# Shaping a minibinder for the Rieske iron-sulfur subunit

A phenylalanine on a loop, followed by a cysteine and a histidine, marks this site on the Rieske iron-sulfur subunit of the actinomycete cytochrome bc1 complex. Nearby strands add two arginines.

Target sequence: MAADDAGTAGPLTTTAAIPVGGGVVFRDRGVVITQPAAGVFLAFSATCTHQGCPVRAVAGGTINCFCHGSRFRIADGSVAGGPATEPLPRRPITVTGGAIDLD

Starting 73-residue binder: GPNRNYVTEETVRELRRLYYEALRVGEENGAPEDEVIFIRDSFAYLAEEGFSPPDSVFSFRDHLIEFIEKFRQ

This is the structural model for those sequences.
């Protein structure tokens, strides 16, 4: 019996890779994963809502875009500092064991 | 006035001066840690990008000026 799968990609990342109070940008997948509190994992689009630049880093409790200085809160993607005026869209994820996957 | 469509050596020299002034003012006046981290990371990013494009450089320059005024009070 042969599987008809084209193959299954591995998980996007692991829970261990995401710092509590921080996050990691996955540029190739256009997503940022955050852990605002221990065991709470969220994902957001990595496209800044100001002019479409990629967000670059998570530090100091914010997801940061350096094109014009927009900052977004790790807990909900809301704007902590403009010029962006709209939050980062959520991306749905599934956390199973130590694996985090985009839905 | 100066043309903000181009980044010159003078532009970069002024940006460095403002950056270090912002760090000093922030430290002396207790600026929030997240705002100071953002300034440091922004400068590092722009330096890695060769202080380009002009839009980003001048946006950061404006941010530094505003930060200094906010916290020098």
């Amino acid at each position: 019996m042969a599987a008809d799968d084209a193959g299954t990609a591995g998980p996007l990342t692991t829970t261990a890779a995401i710092p509590v109070g921080g996050g990691v940008v996955f540029r190739d997948r256009g997503v940022v994963i955050t852990q605002p509190a221990a065991g709470v994992f969220l994902a957001f689009s990595a496209t800044c809502t100001h002019q479409g630049c990629p967000v670059r880093a998570v530090a100091g409790g914010t997801i940061n875009c350096f094109c014009h200085g927009s900052r977004f809160r790790i807990a909900d993607g809301s704007v902590a500092g403009g010029p962006a005026t709209e939050p980062l869209p959520r991306r749905p994820i599934t956390v199973t064991g130590g694996a985090i996957d985009l839905d | 006035g100066p043309n903000r469509n181009y980044v010159t050596e003078e532009t970069v020299r002024e940006l460095r001066r403002l950056y270090y002034e912002a760090l000093r003012v922030g430290e002396e006046n207790g600026a929030p840690e997240d705002e100071v981290i953002f300034i440091r990371d922004s400068f590092a990013y722009l330096a890695e990008e060769g202080f380009s494009p002009p839009d980003s450089v001048f946006s950061f320059r404006d941010h530094l000026i505003e930060f200094i005024e906010k916290f020098r009070q």

Every structure here, and every gain, loss or tie in binding, is computed rather than measured. Each round makes its swaps in the working design, the best binder so far.

## Round 1: D55L

Binder Asp55, in helix 3, grazes target His68. Does D55L weaken or strengthen predicted binding?

It weakens predicted binding greatly and is dropped. No reliable pose emerges, and so slight a contact does not explain the loss.

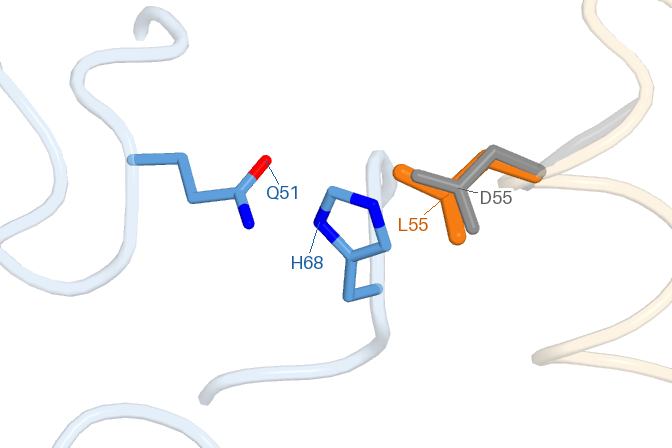
D55L overlaid on the earlier pose near target Gln51 and His68, with the old side chain gray, the new orange and target residues blue. The close-ups each come from a single predicted structure, whose polar contacts are dashed; some don't hold up in repeat predictions, and the text doesn't count them.

## Round 2: F38E

Binder Phe38, in helix 2, rests against target Asn64, Phe66, Gly69 and Arg71. Should F38E go into affinity maturation?

No; it severely undermines modelled binding and leaves the pose uncertain. Glutamate could in principle pair with Arg71, but probably cannot replace the ring's broad nonpolar surface.

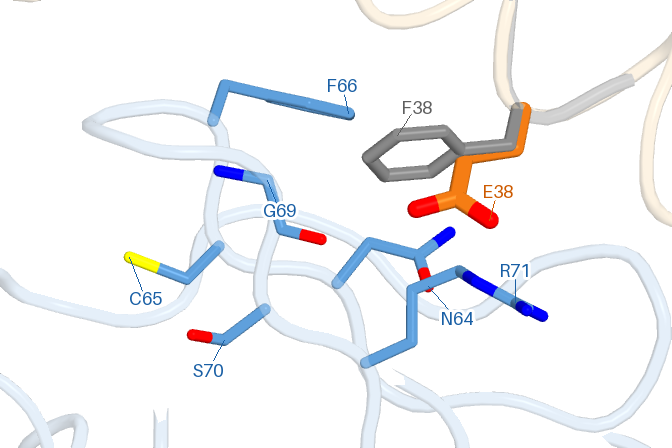
F38E overlaid near target Asn64, Phe66 and Arg71.

## Round 3: F38L

Is weaker binding predicted for F38L, which replaces that same ring with leucine?

Yes, much weaker binding is expected, with no dependable pose. Hydrophobicity alone seems insufficient without phenylalanine's flat shape and reach.

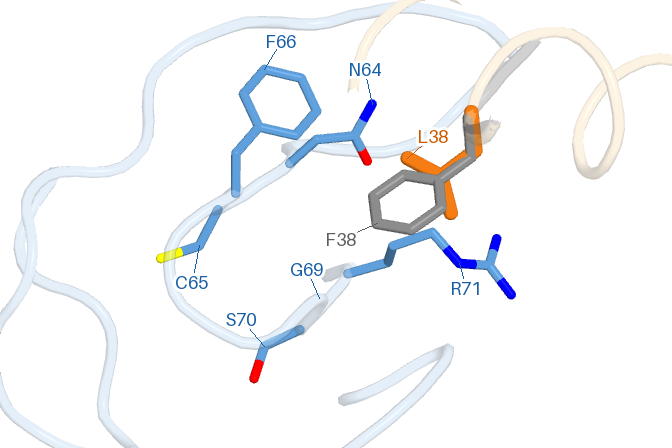
F38L overlaid near target Asn64, Phe66 and Arg71.

## Round 4: I37M

Binder Ile37, in helix 2, brushes target Ala59 and Gly60. Does I37M loosen or tighten modelled binding?

It loosens predicted binding, so isoleucine stays. The binder's placement becomes uncertain, which these faint contacts do little to explain.

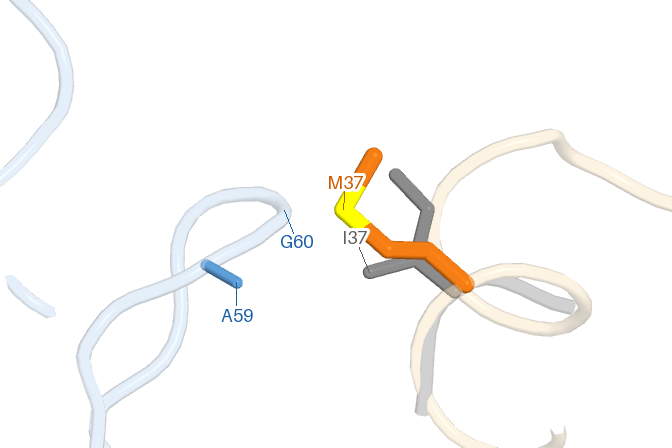
I37M beside target Ala59 and Gly60.

## Round 5: I37W and F38I

I37W enlarges the side chain near target Ala59, while F38I replaces the ring against target Phe66. Should the pair go forward?

No; modelled binding falls steeply, without a clear pose. Added bulk, the missing ring or both could be responsible.

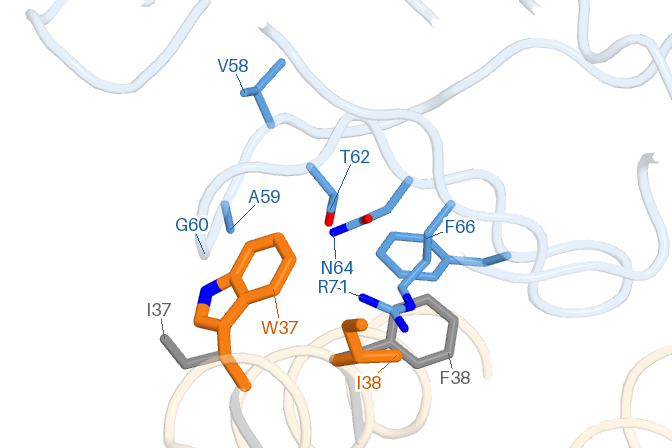
I37W and F38I overlaid near target Ala59, Gly60 and Phe66.

## Round 6: G26A

Binder Gly26, in helix 1, has no lasting contact with the target. Would G26A be expected to bind less well?

No, better binding is expected, and G26A joins the working design. Ala26 makes no steady contact either, but binder Glu35 gains a salt bridge to target Arg71. Alanine favors helices more than glycine does, so it may steady the fold behind the interface.

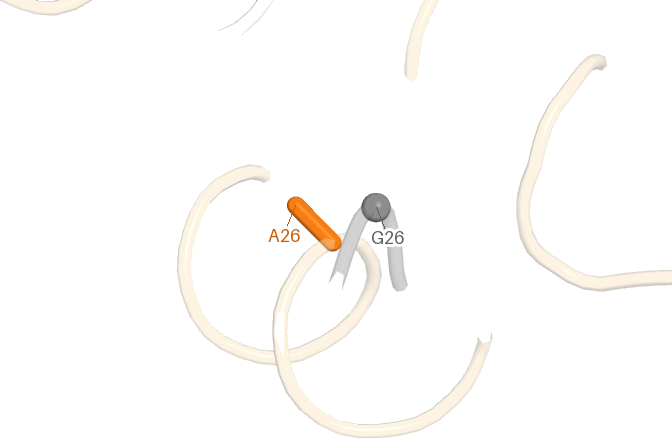
G26A, with no target residue close enough to draw.

## Round 7: Y45L

Binder Tyr45, in helix 2, lies against target Arg56 and Phe66. Does Y45L weaken or strengthen predicted binding?

It weakens computed binding sharply and is discarded. The pose is unresolved; leucine probably cannot cover an arginine and a phenyl ring as tyrosine's aromatic face does.

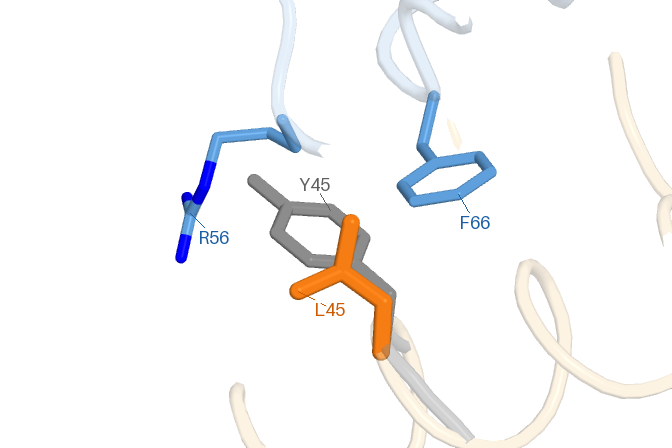
Y45L overlaid near target Arg56 and Phe66.

## Round 8: E35D

Binder Glu35, in helix 2, pairs with target Arg71. Does E35D belong in affinity maturation?

No; predicted binding suffers badly. Asp35 keeps the salt bridge, but binder Asp34 loses its own to the same arginine. The shorter acid may shift how Arg71 sits, though that need not explain the whole loss.

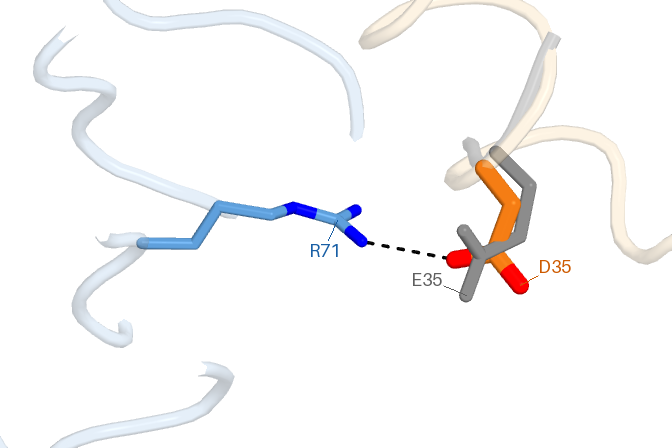
E35D beside target Arg71.

## Round 9: F38I

Is weaker binding expected from F38I alone, which removes the ring touching target Phe66 and Gly69?

Yes, far weaker binding is predicted, and no trustworthy pose appears. Like leucine, branched isoleucine seems a poor match for a space that suits a flat ring.

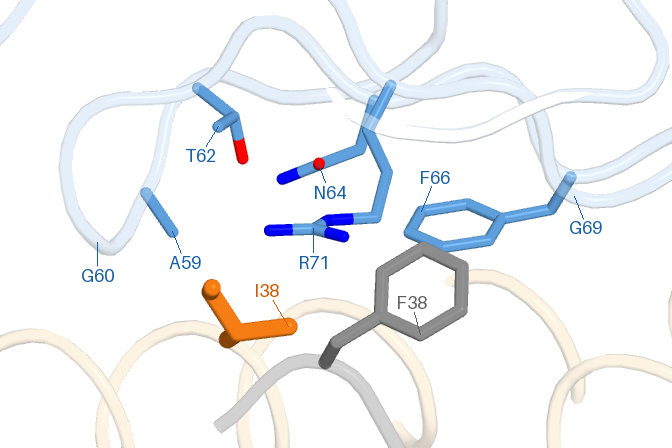
F38I beside target Asn64, Phe66 and Arg71.

## Round 10: D41N and S59Q

Binder Asp41, in helix 2, touches target Phe66, and binder Ser59, in helix 3, meets target His68. Do D41N and S59Q help or hurt?

Together they hurt modelled binding greatly and are set aside. With the pose uncertain, either the lost charge or the longer glutamine could be the cause.

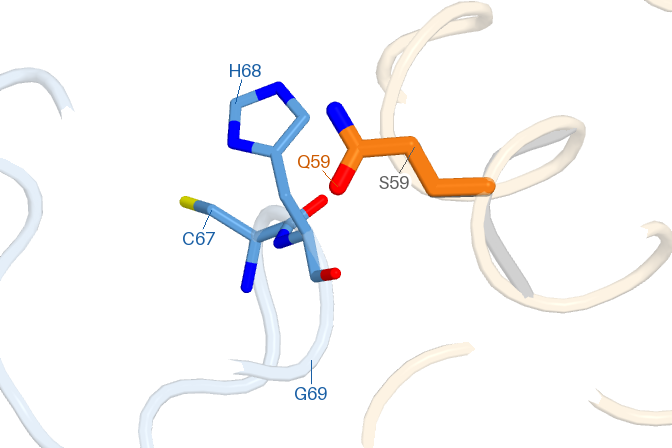
S59Q overlaid near target Cys67, His68 and Gly69.

## Round 11: I37S and F38Y

I37S shrinks the side chain grazing target Ala59, and F38Y adds a hydroxyl to the ring against target Phe66. Should they advance?

No; computed binding is much poorer, with no settled pose. The hydroxyl may be hard to accommodate, but the serine could equally be responsible.

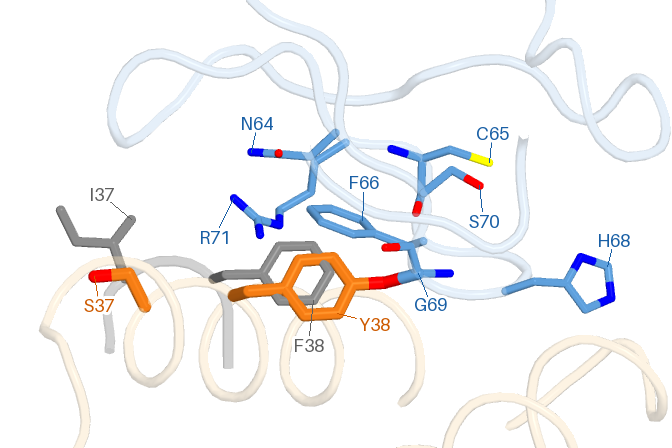
I37S and F38Y with target Asn64, Phe66 and Arg71.

## Round 12: P54A

Binder Pro54, in helix 3, makes no consistent target contact. Is P54A expected to bind less well?

No, comparable binding is predicted, and the working design keeps proline. Ala54 also lacks steady contact, while binder Asp55 gains a hydrogen bond to target His68 that apparently brings little net benefit.

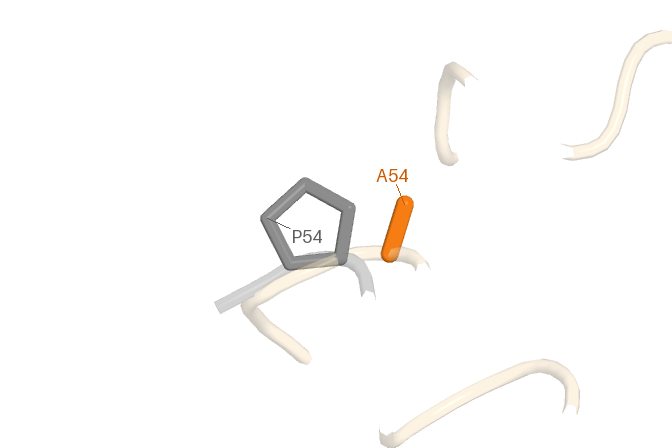
P54A, with no target residue near enough to show.

## Round 13: D34A and E35R

Binder Asp34 and Glu35 both pair with target Arg71, and Asp34 also touches target Gly60. Do D34A and E35R weaken or strengthen computed binding?

They weaken predicted binding drastically and are rejected. No clear pose remains. Removing both acids while adding a positive charge plausibly turns attraction to Arg71 into repulsion.

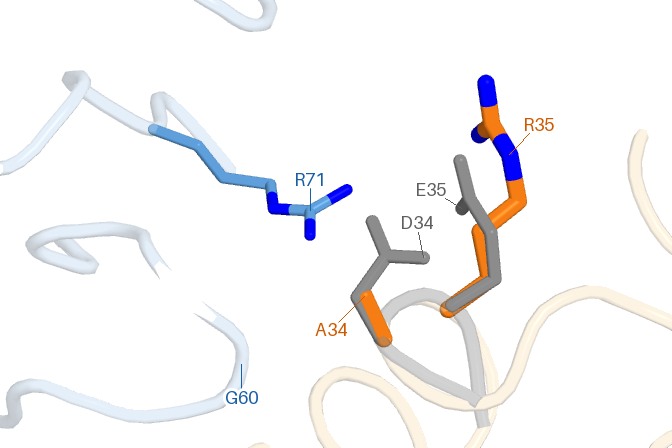
D34A and E35R overlaid near target Gly60 and Arg71.

## Round 14: S56V and S59Y

In helix 3, binder Ser56 touches target Cys67 and hydrogen-bonds to its backbone, while binder Ser59 meets target His68. Are S56V and S59Y worth keeping?

No; modelled binding drops heavily and the pose is doubtful. Valine lacks the hydroxyl and tyrosine may crowd the loop, but their effects cannot be separated.

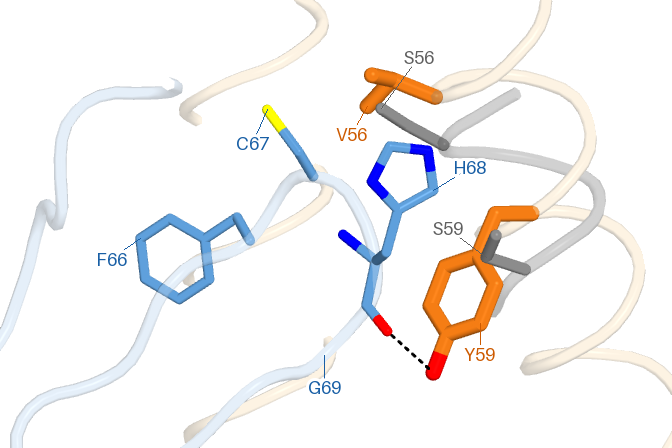
S56V and S59Y beside target Cys67 and His68.

## Round 15: F38I and S59Q

F38I and S59Q alter side chains touching target Phe66 and His68, respectively. Is this combination predicted to bind less well?

Yes, much weaker binding is expected, without a reliable pose. F38I does comparable damage alone, so this reveals little about glutamine.

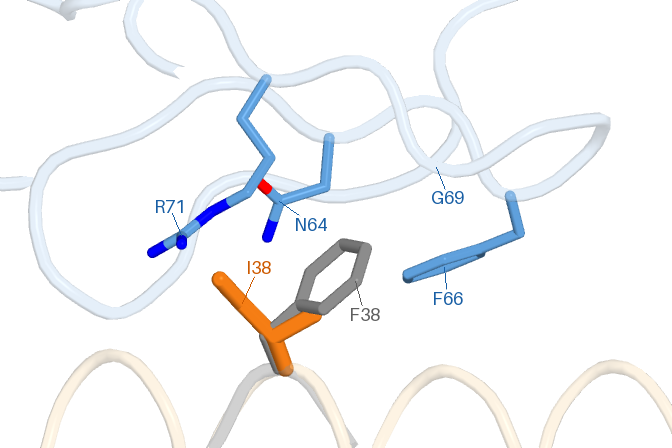
F38I overlaid near target Asn64, Phe66 and Arg71.

## Round 16: I37H

Binder Ile37 only skims target Ala59 in the working design. Does I37H lower or raise modelled affinity?

It lowers predicted affinity steeply and is dropped, the pose again uncertain. Since methionine also loses ground, isoleucine's branched, nonpolar shape may matter in ways its contacts do not show.

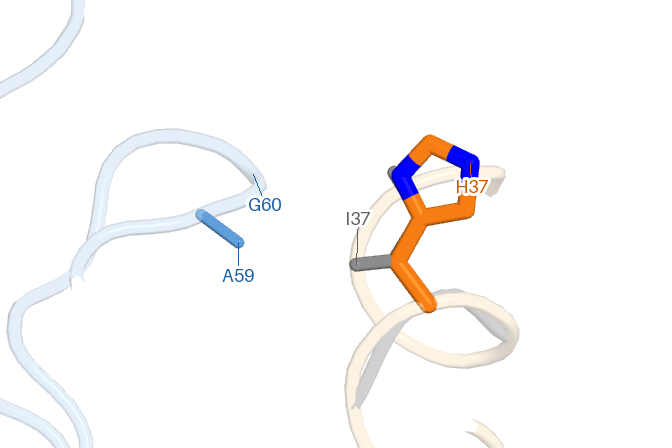
I37H overlaid near target Ala59 and Gly60.

## Round 17: R40K and S42W

In helix 2, binder Arg40 has no stable target contact, while binder Ser42 touches target Phe66. Should R40K and S42W go into affinity maturation?

Yes; they boost modelled binding greatly, and both enter the working design. Trp42 lies against target Phe66, His68 and Gly69 and hydrogen-bonds to the Phe66 backbone. Binder Asp55 now leans on His68. Binder Ser56 trades its earlier hydrogen bond for one to the Phe66 backbone and adds a backbone-to-backbone bond with target Cys67.

The large indole probably fills space along the loop while supplying a hydrogen-bond donor. Lys40 makes no steady contact, but the gain belongs to the pair, since neither swap is tested alone.

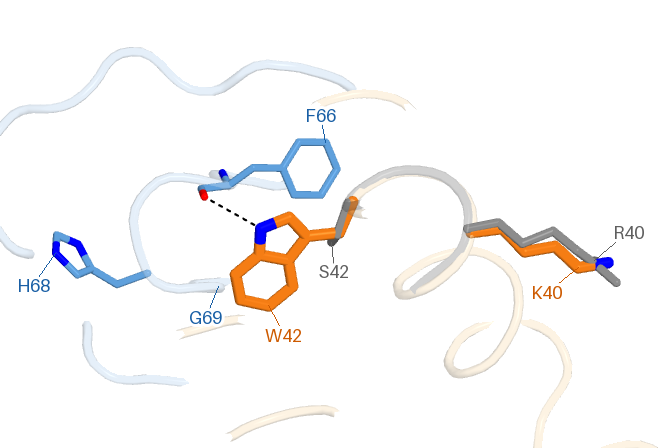
R40K and S42W with target Phe66, His68 and Gly69.

## Round 18: D34E and D41E

Binder Asp34 contacts target Gly60 and Arg71, and binder Asp41 touches target Phe66. Would lengthening both, through D34E and D41E, be expected to weaken binding?

No, similar binding is expected, and the working design stands. Glu34 retains Gly60 but loses the salt bridge. Glu41 reaches target Ala59 as well as Phe66, and binder Ile37 settles against Ala59 and Gly60. The added packing may offset the lost bridge.

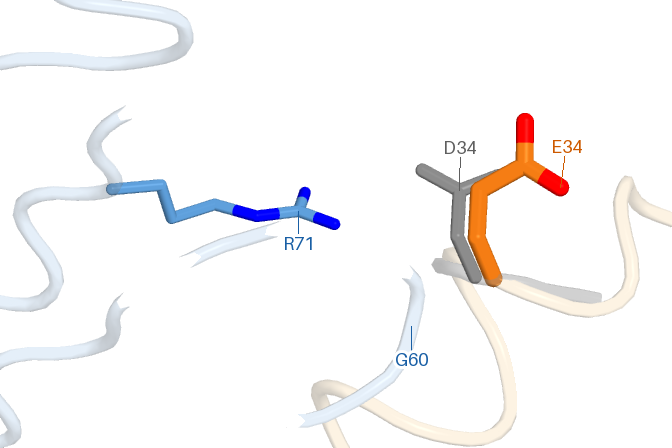
D34E beside target Gly60 and Arg71.

## The resulting design

The best design carries G26A, R40K and S42W, and is predicted to bind far better than the start, with a well-defined interface.

Final sequence: GPNRNYVTEETVRELRRLYYEALRVAEENGAPEDEVIFIKDWFAYLAEEGFSPPDSVFSFRDHLIEFIEKFRQ

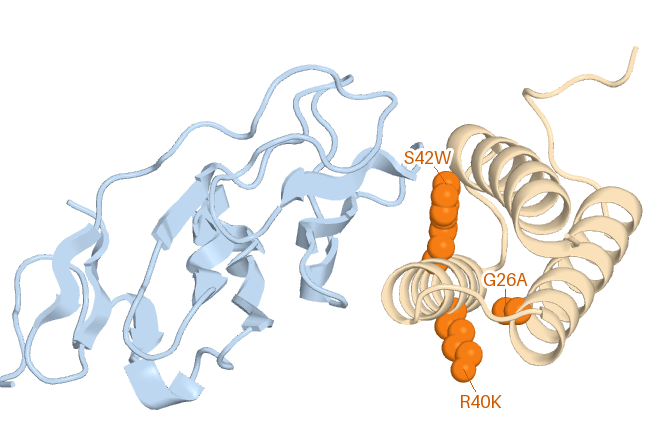
The final complex, with the target pale blue, the binder pale orange and the side chains changed by G26A, R40K and S42W as orange spheres.

## What this target wants

The predictions favor aromatic side chains around target Phe66: binder Phe38, Tyr45 and Trp42, the last tested only alongside Lys40. They also favor acids facing target Arg71, with glutamate's length at binder position 35. Binder positions 34 and 41 tolerate being lengthened to glutamate together.

Along target Cys67 and His68, the favored binder residues are small and polar: Asp55, Ser56 and Ser59, although the serines are changed only in paired swaps. Binder Ala26 and Ile37 seem to help with little direct contact.

The predictions argue against replacing the binder's rings at 38 or 45 with aliphatic side chains, putting an acid at 38 or leucine at 55, and trading the acidic pair at 34 and 35 for a net positive charge.